# Questions and Answers on a Minibinder for a Nostoc Pentapeptide Repeat-Containing Protein

The target is a pentapeptide repeat-containing protein from an unclassified Nostoc.

Target sequence: MDAEELLRRYAAGERDFTRVDLEGSNLSGSNLSGSNLSRAQLAWVNLGGADLTGADLTGNLMDNTLYCNTTLPDGAIIVEATYFD

Starting binder sequence: QTAKEASREHGLAKYLNGDEELADRFADLVEKEIENGEEIDEEELLEGESEQTKSGFLMFKHMLKKIMAAQ

Predicted complex (target, then binder):
Amino acid sequence: MDAEELLRRYAAGERDFTRVDLEGSNLSGSNLSGSNLSRAQLAWVNLGGADLTGADLTGNLMDNTLYCNTTLPDGAIIVEATYFD
Amino acid sequence: QTAKEASREHGLAKYLNGDEELADRFADLVEKEIENGEEIDEEELLEGESEQTKSGFLMFKHMLKKIMAAQ
């Protein structure tokens, strides 16, 4: 699944994205609040500016995933560019 | 392989909203940083750009450097 399809489904009201493969996707500035992304493949994903409030990120693969001005599930914001490994 | 060739082969313009011309320009800058130690002044380069463009450049550079180091 690519970022465009993910965001289209999200806009249509879908929230269950368990185990989706999003590796290398550009999700910058996206609204993914309330999404179940548990066990998703997020390696090499740009999450800069993304809103993940209330999202489930447990069990993810996040090698080289970029967080910058990213709102985390608990509402905390990572301001400075951080590459998760 | 040049940084521009690596960028195009791996489709890295995806982090820059598909802007291949911008990707070529950024790839040249990253190559100069790798080859000559010419540090990119990111604050100056990205002045006035959206937050999406800023994060896109950071991801673009990060991935391109990893690709170039592997060859």

Every structure and every effect on binding described here is a reasonable guess from computation, not something measured at the bench.

## S55H/L58I

Q: If S55H/L58I were adopted on the starting design, would it be worth keeping for binding purposes?

A: No, predicted binding declines a great deal with it, and the starting design stays the running best. Both residues sit on the binder's helix 5. There, S55 hydrogen-bonds to the target's N46, and the backbone of L58 hydrogen-bonds to the target's Y83. With both edits in, the model no longer places the binder confidently, so no new contacts can be read. Histidine is much larger than serine, which may make it hard to fit, but the two edits can't be separated here.

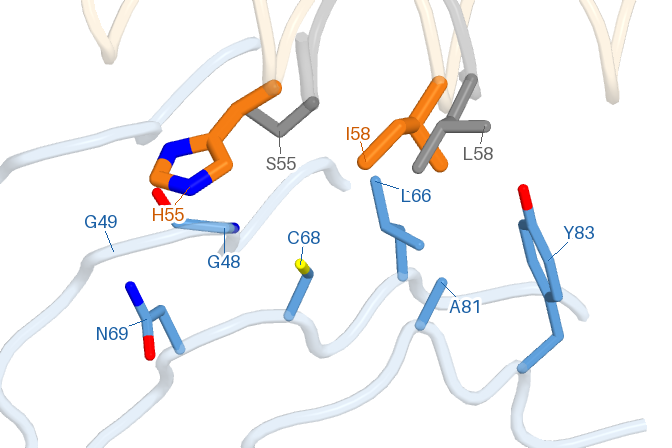
Close-up of S55H and L58I, with the old side chains in gray, the new ones in orange and the target's G48, G49, L66, C68, N69, A81 and Y83 in blue. Each close-up shows one of several predicted models, with close polar atoms joined by dashes; the text counts only contacts that most of the models share.

## K14Y/K66R

Q: Is K14Y/K66R something I'd regret ordering, binding-wise?

A: Probably; predicted binding gets much worse, and neither edit is carried forward. K14, on the binder's helix 2, makes two hydrogen bonds: its side chain to the backbone of the target's G24, and its own backbone to the target's N26. K66, on helix 5, rests against the target's W44. The variant gives no trustworthy placement. Tyrosine lacks lysine's positive charge, which may matter at G24, whereas K66R keeps the charge. Even so, the pair was only tested together.

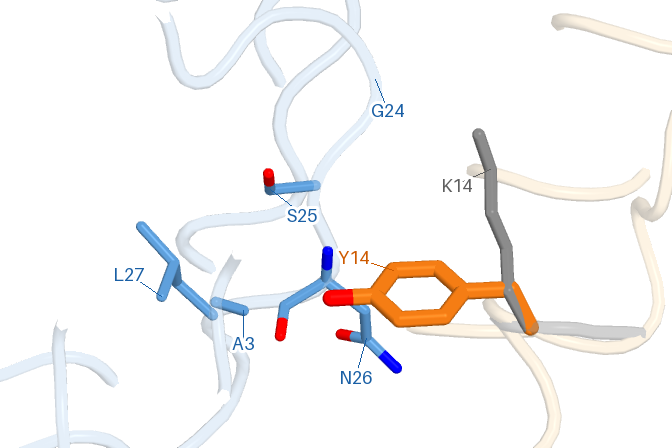
Close-up of K14Y, with the variant laid onto the earlier design's pose and the target's A3, G24, S25, N26 and L27 drawn.

## G56H/H62V

Q: Is G56H/H62V an upgrade?

A: No, a downgrade, and a large one by prediction; the running best is still the starting design. On helix 5, G56 makes only slight contact with the target's N46. H62 does more, lying against the target's W44 and Y83 and hydrogen-bonding to its N64. Once both are changed, the model finds no binding pose it can stand behind. Valine's side chain cannot hydrogen-bond, so losing the link to N64 is a plausible cause, though a bulky histidine in place of glycine could equally be to blame.

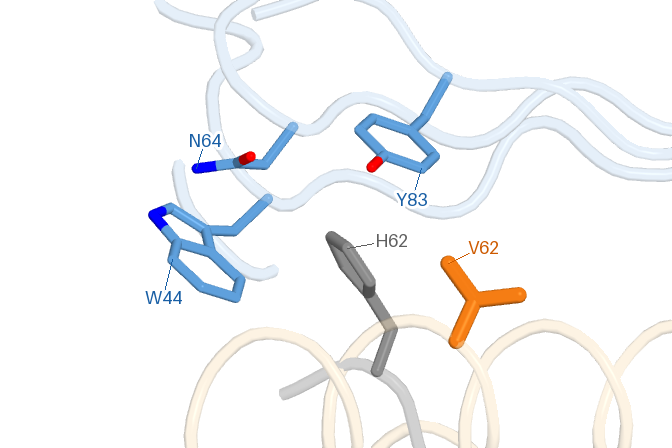
Close-up of H62V, with the target's W44, N64 and Y83 drawn.

## Y15Q/E51H

Q: If Y15Q/E51H were adopted, would it be worth keeping for binding purposes?

A: Not especially; predicted binding barely changes, and the running best stays as it was. Y15, on helix 2, hydrogen-bonds to the backbone of the target's G24 and W44 and lies against its N26 and N46. Q15 keeps only the bond to G24, and K14 loses its own side-chain bond to that same backbone. On helix 5, E51 hydrogen-bonds to the target's N69. H51 instead touches the target's G48, C68 and N69 and hydrogen-bonds to the backbone of C68. The losses on one helix may be offset by the gains on the other.

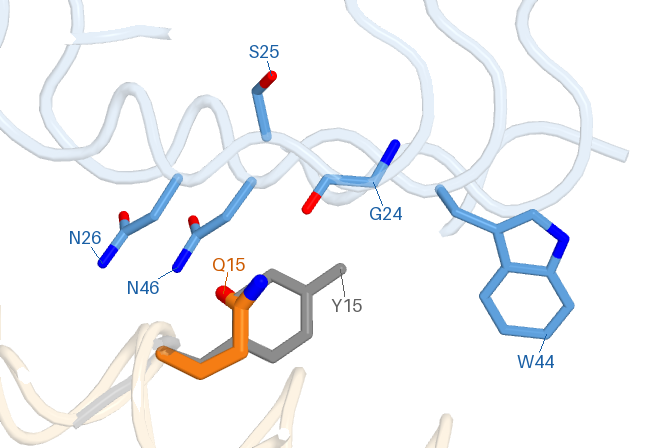
Close-up of Y15Q, with the target's G24, S25, N26, W44 and N46 drawn.

## Y15W/H62R

Q: Is Y15W/H62R something I'd regret ordering, binding-wise?

A: No, it is predicted to improve binding, and both edits carry forward into the new running best. W15 gives up tyrosine's hydrogen bonds to the backbone of the target's G24 and W44, but lies against the target's G24, S25, N26 and N46. R62 keeps everything H62 had: contact with the target's W44 and Y83, and the hydrogen bond to N64. Nearby, L58 now also touches the target's L66. Tryptophan's larger aromatic surface may help, but the pair arrived together, so neither edit can claim the gain.

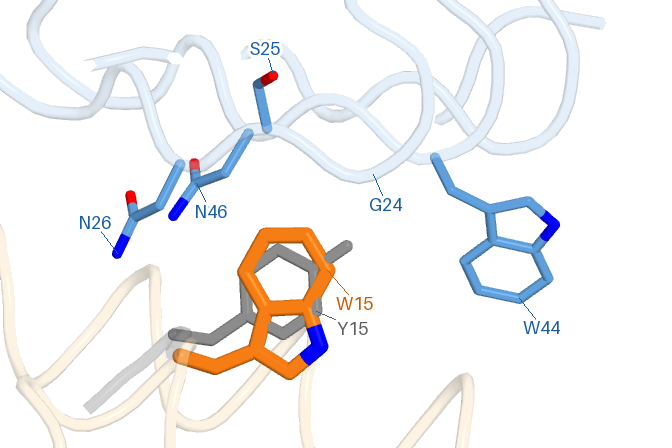
Close-up of Y15W, with the target's G24, S25, N26, W44 and N46 drawn.

## M59V/R62Y

Q: Is M59V/R62Y an upgrade?

A: No, a downgrade, with predicted binding falling far below the running best, which keeps M59 and R62. M59, on helix 5, lies against the target's W44, N46 and L66. R62 sits near the target's W44 and Y83 and hydrogen-bonds to its N64. The variant leaves the model without a confident placement. Valine is shorter than methionine and tyrosine lacks arginine's charge, so either edit could plausibly weaken this patch; the result doesn't say which.

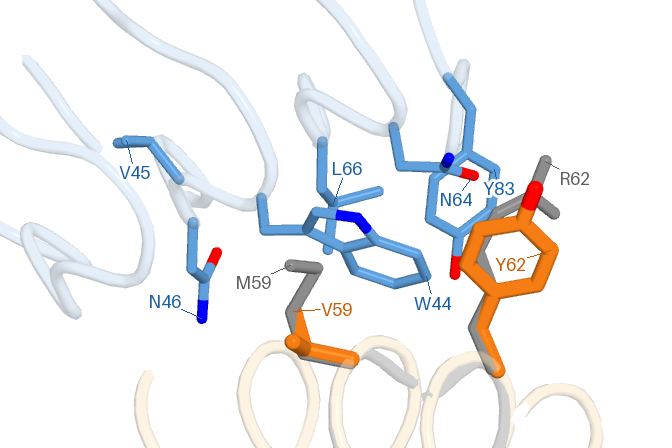
Close-up of M59V and R62Y, with the variant laid onto the earlier design's pose and the target's W44, V45, N46, N64, L66 and Y83 drawn.

## E51F/L58D

Q: If E51F/L58D were adopted, would it be worth keeping for binding purposes?

A: No, predicted binding declines steeply with it, and the running best is unchanged. In that design, E51 touches the target's G49 and N69 and hydrogen-bonds to N69. L58 lies against the target's L66, while its backbone hydrogen-bonds to Y83. With both edits, no reliable pose comes back. Aspartate puts a negative charge where leucine met another leucine, which is a likely source of trouble, but the effect of E51F remains untested on its own.

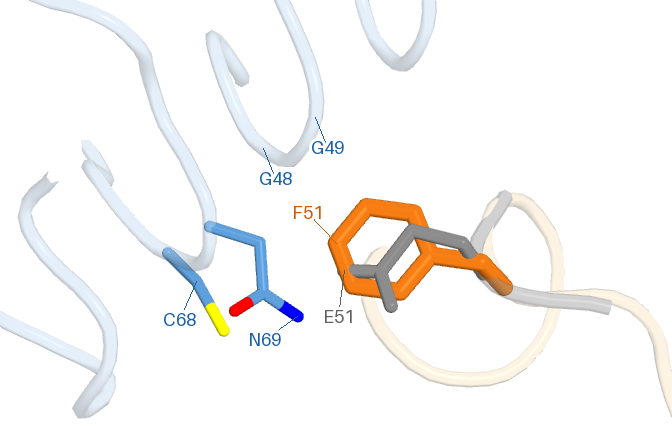
Close-up of E51F, with the target's G48, G49, C68 and N69 drawn.

## E51I

Q: Is E51I something I'd regret ordering, binding-wise?

A: No, it is predicted to improve binding, and I51 joins the running best. This is a single edit, so the gain belongs to it. E51 had a hydrogen bond to the target's N69 as well as contact with G49 and N69. I51 loses the bond, keeps those two contacts and adds the target's C68. Its neighbor Q52 also picks up contact with the target's G29. A likely reason is that a nonpolar side chain suits this spot better than a charged one.

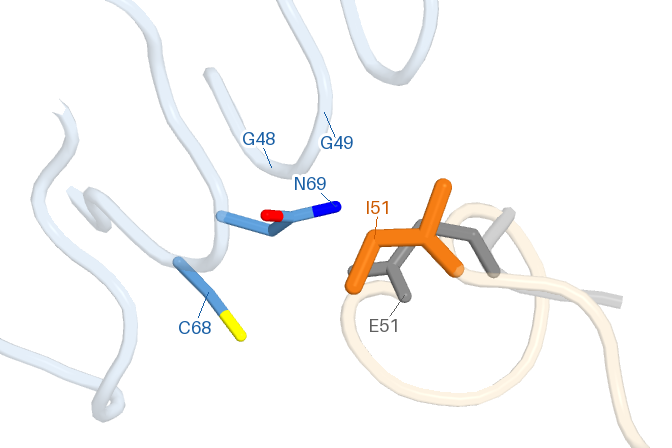
Close-up of E51I, with the target's G48, G49, C68 and N69 drawn.

## W15F/M59A

Q: Is W15F/M59A an upgrade?

A: No, a downgrade, and by prediction a severe one; W15 and M59 both stay in the running best. W15 covers the target's G24, S25, N26 and N46 from helix 2, while M59 covers its W44, N46 and L66 from helix 5. The variant has no pose the model is confident in. Both replacements are smaller than what they replace, so lost contact surface is a reasonable guess, without showing which loss matters more.

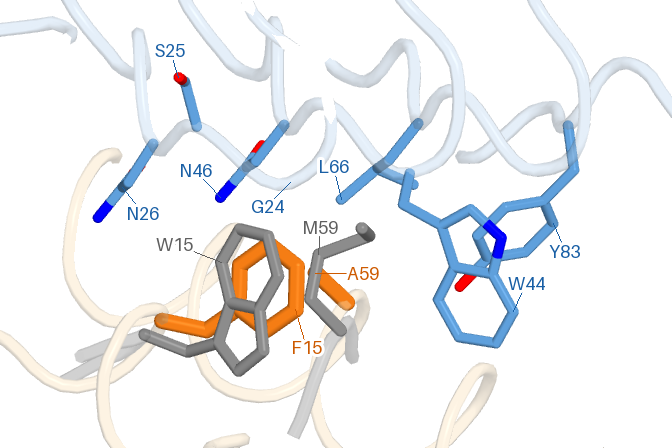
Close-up of W15F and M59A, with the target's G24, S25, N26, W44, N46, L66 and Y83 drawn.

## S55A/G56L

Q: If S55A/G56L were adopted, would it be worth keeping for binding purposes?

A: No, predicted binding declines heavily with it, and the running best stands. S55 hydrogen-bonds to the target's N46, and G56 beside it only grazes that same residue. After the edits, the model can't settle on a dependable placement. Alanine is small like serine but its side chain can't hydrogen-bond, so the lost bond to N46 may contribute. Leucine is far bulkier than glycine, and that could matter just as much.

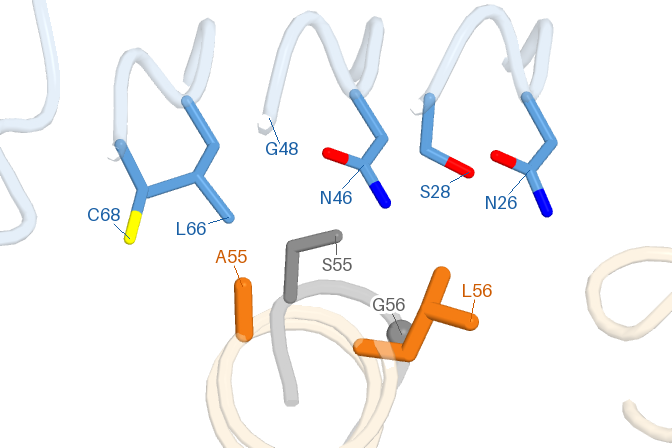
Close-up of S55A and G56L, with the variant laid onto the earlier design's pose and the target's N26, S28, N46, G48, L66 and C68 drawn.

## K14Q/S55V

Q: Is K14Q/S55V something I'd regret ordering, binding-wise?

A: Probably; predicted binding gets much worse, and neither edit is kept. K14 bonds through its side chain to the backbone of the target's G24 and through its own backbone to N26. S55 bonds to the target's N46. Here again the model offers no confident pose to compare. Glutamine is polar but uncharged, and valine can't replace serine's hydrogen bond, so both positions are suspects and neither is singled out.

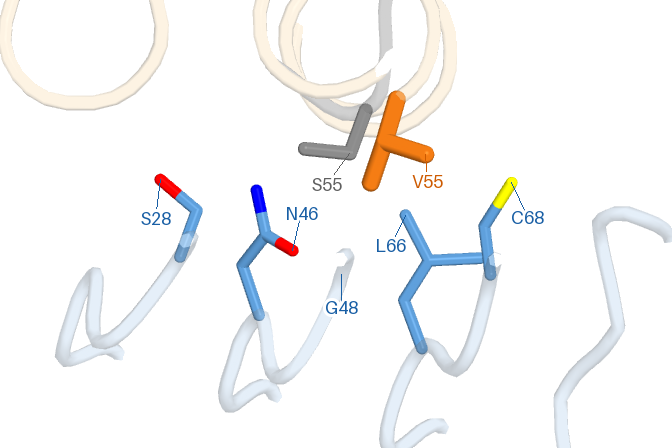
Close-up of S55V, with the target's S28, N46, G48, L66 and C68 drawn.

## R62I

Q: Is R62I an upgrade?

A: No, a downgrade: predicted binding drops by a wide margin, and R62 remains in the running best. With only one edit made, the drop can be put down to it. R62 rests against the target's W44 and Y83 and hydrogen-bonds to its N64. With I62, confidence in the binding pose disappears. Isoleucine's side chain can't form that hydrogen bond, which is the likeliest explanation.

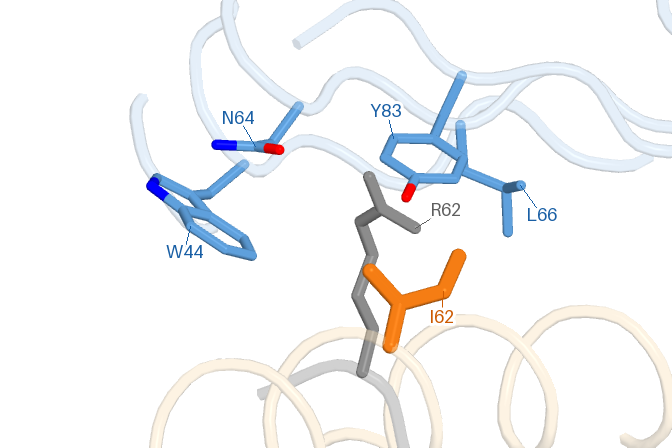
Close-up of R62I, with the target's W44, N64, L66 and Y83 drawn.

## S55E

Q: If S55E were adopted, would it be worth keeping for binding purposes?

A: No, predicted binding declines sharply with it, so S55 stays. This edit also stands alone, which makes position 55 itself look sensitive. Serine's bond to the target's N46 is the only contact listed there, and with E55 the model gives no firm placement at all. Glutamate can still hydrogen-bond, but it is larger and negatively charged, so the spot probably has little tolerance for size or charge.

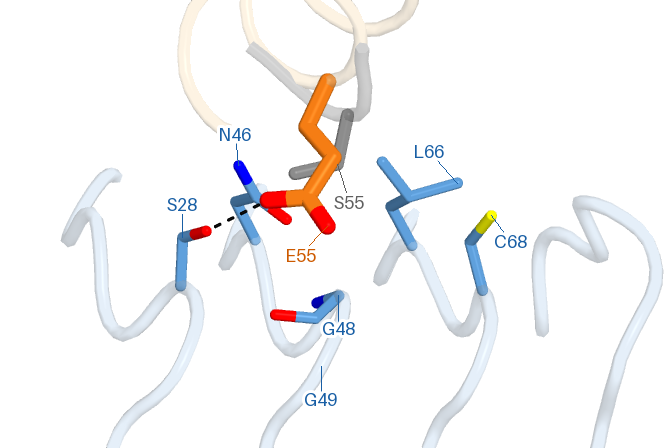
Close-up of S55E, with the target's S28, N46, G48, G49, L66 and C68 drawn.

## Q52F/L58I

Q: Is Q52F/L58I something I'd regret ordering, binding-wise?

A: Probably; predicted binding gets far worse, and the running best keeps Q52 and L58. Q52 lies against the target's S28 and G29. F52 has only faint contact with the target's N26 and S28. I58 still touches the target's L66 and gains side-chain contact with Y83, but the backbone hydrogen bond to Y83 is gone. The weaker contact at 52 and the missing bond at 58 both fit the decline, and they can't be told apart.

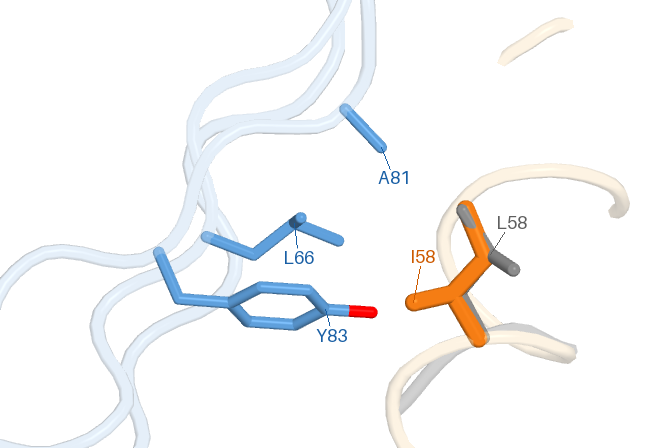
Close-up of L58I, with the target's L66, A81 and Y83 drawn.

## R62W

Q: Is R62W an upgrade?

A: No, a downgrade, again a large one by prediction, and R62 is retained. On its own, W62 touches more of the target than R62 does: W44, N64, T65 and Y83. What it lacks is the hydrogen bond to N64, and L58 loses its contact with the target's L66. More contact evidently doesn't make up for this in the model; the missing polar link is a likely reason.

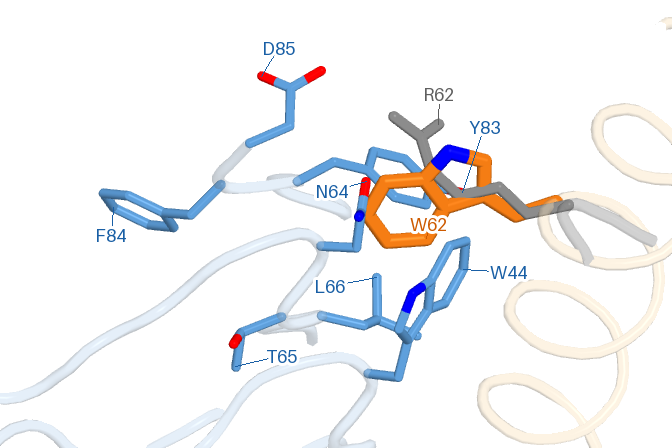
Close-up of R62W, with the target's W44, N64, T65, L66, Y83, F84 and D85 drawn.

## L16F/E47K

Q: If L16F/E47K were adopted, would it be worth keeping for binding purposes?

A: Yes, predicted binding improves with it, and both edits are carried forward. The contacts explain little of this. L16, on helix 2, has no steady contact with the target, and F16 merely brushes its N26. Position 47, in a loop, touches nothing on the target before or after. The one clear change is next door, where the backbone of W15 gains a hydrogen bond to the target's N26. Which edit matters more is unknown.

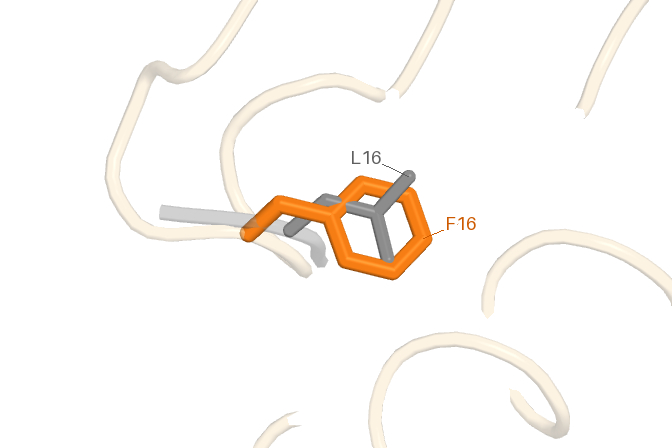
Close-up of L16F, with no target residue close enough to be drawn.

## The final design

Q: Which design comes out best overall?

A: The last running best, which carries Y15W, L16F, E47K, E51I and H62R. Its predicted binding is far better than the starting design's, and the model is confident in its pose.

Final binder sequence: QTAKEASREHGLAKWFNGDEELADRFADLVEKEIENGEEIDEEELLKGESIQTKSGFLMFKRMLKKIMAAQ

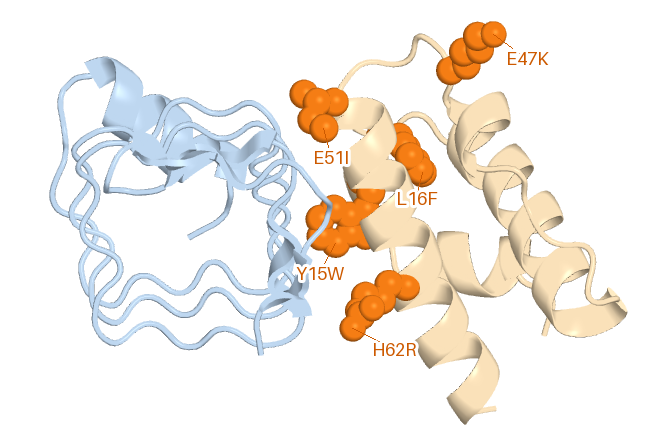
The whole final complex, with the target in pale blue, the binder in pale orange and the side chains that differ from the start as orange spheres.

## What this target wants from a binder

Q: Which positions carry the interface, and what does each need?

A: The predictions favor two helices working together. On helix 2, K14 bonds to the target's G24 and N26, and both replacements fell, though each had a partner edit. Position 15 favors a broad aromatic: tryptophan came in with a gain and phenylalanine with a loss, but neither was tested alone.

On helix 5, the firmest lessons come from single edits. Position 51, beside the target's G49 and N69, favors isoleucine over glutamate. Position 62 favors a side chain that hydrogen-bonds to the target's N64 while resting on W44 and Y83; arginine does this, and isoleucine and tryptophan each fail alone. Position 55 favors serine, small and able to bond to the target's N46. Glutamate fails there alone, and histidine, alanine and valine fail in company.

L58 and M59 appear to supply nonpolar contact around the target's L66, with M59 also reaching W44 and N46. Every change to them came with a large decline, always alongside another edit.

Q: What is best avoided?

A: The predictions speak against bulk or charge at 55, and against giving up the bond to N64 for more nonpolar surface at 62. Changes at G56, Q52 and K66 also accompanied losses, but their own effects remain unresolved, as do the separate shares of L16F and E47K in the final gain.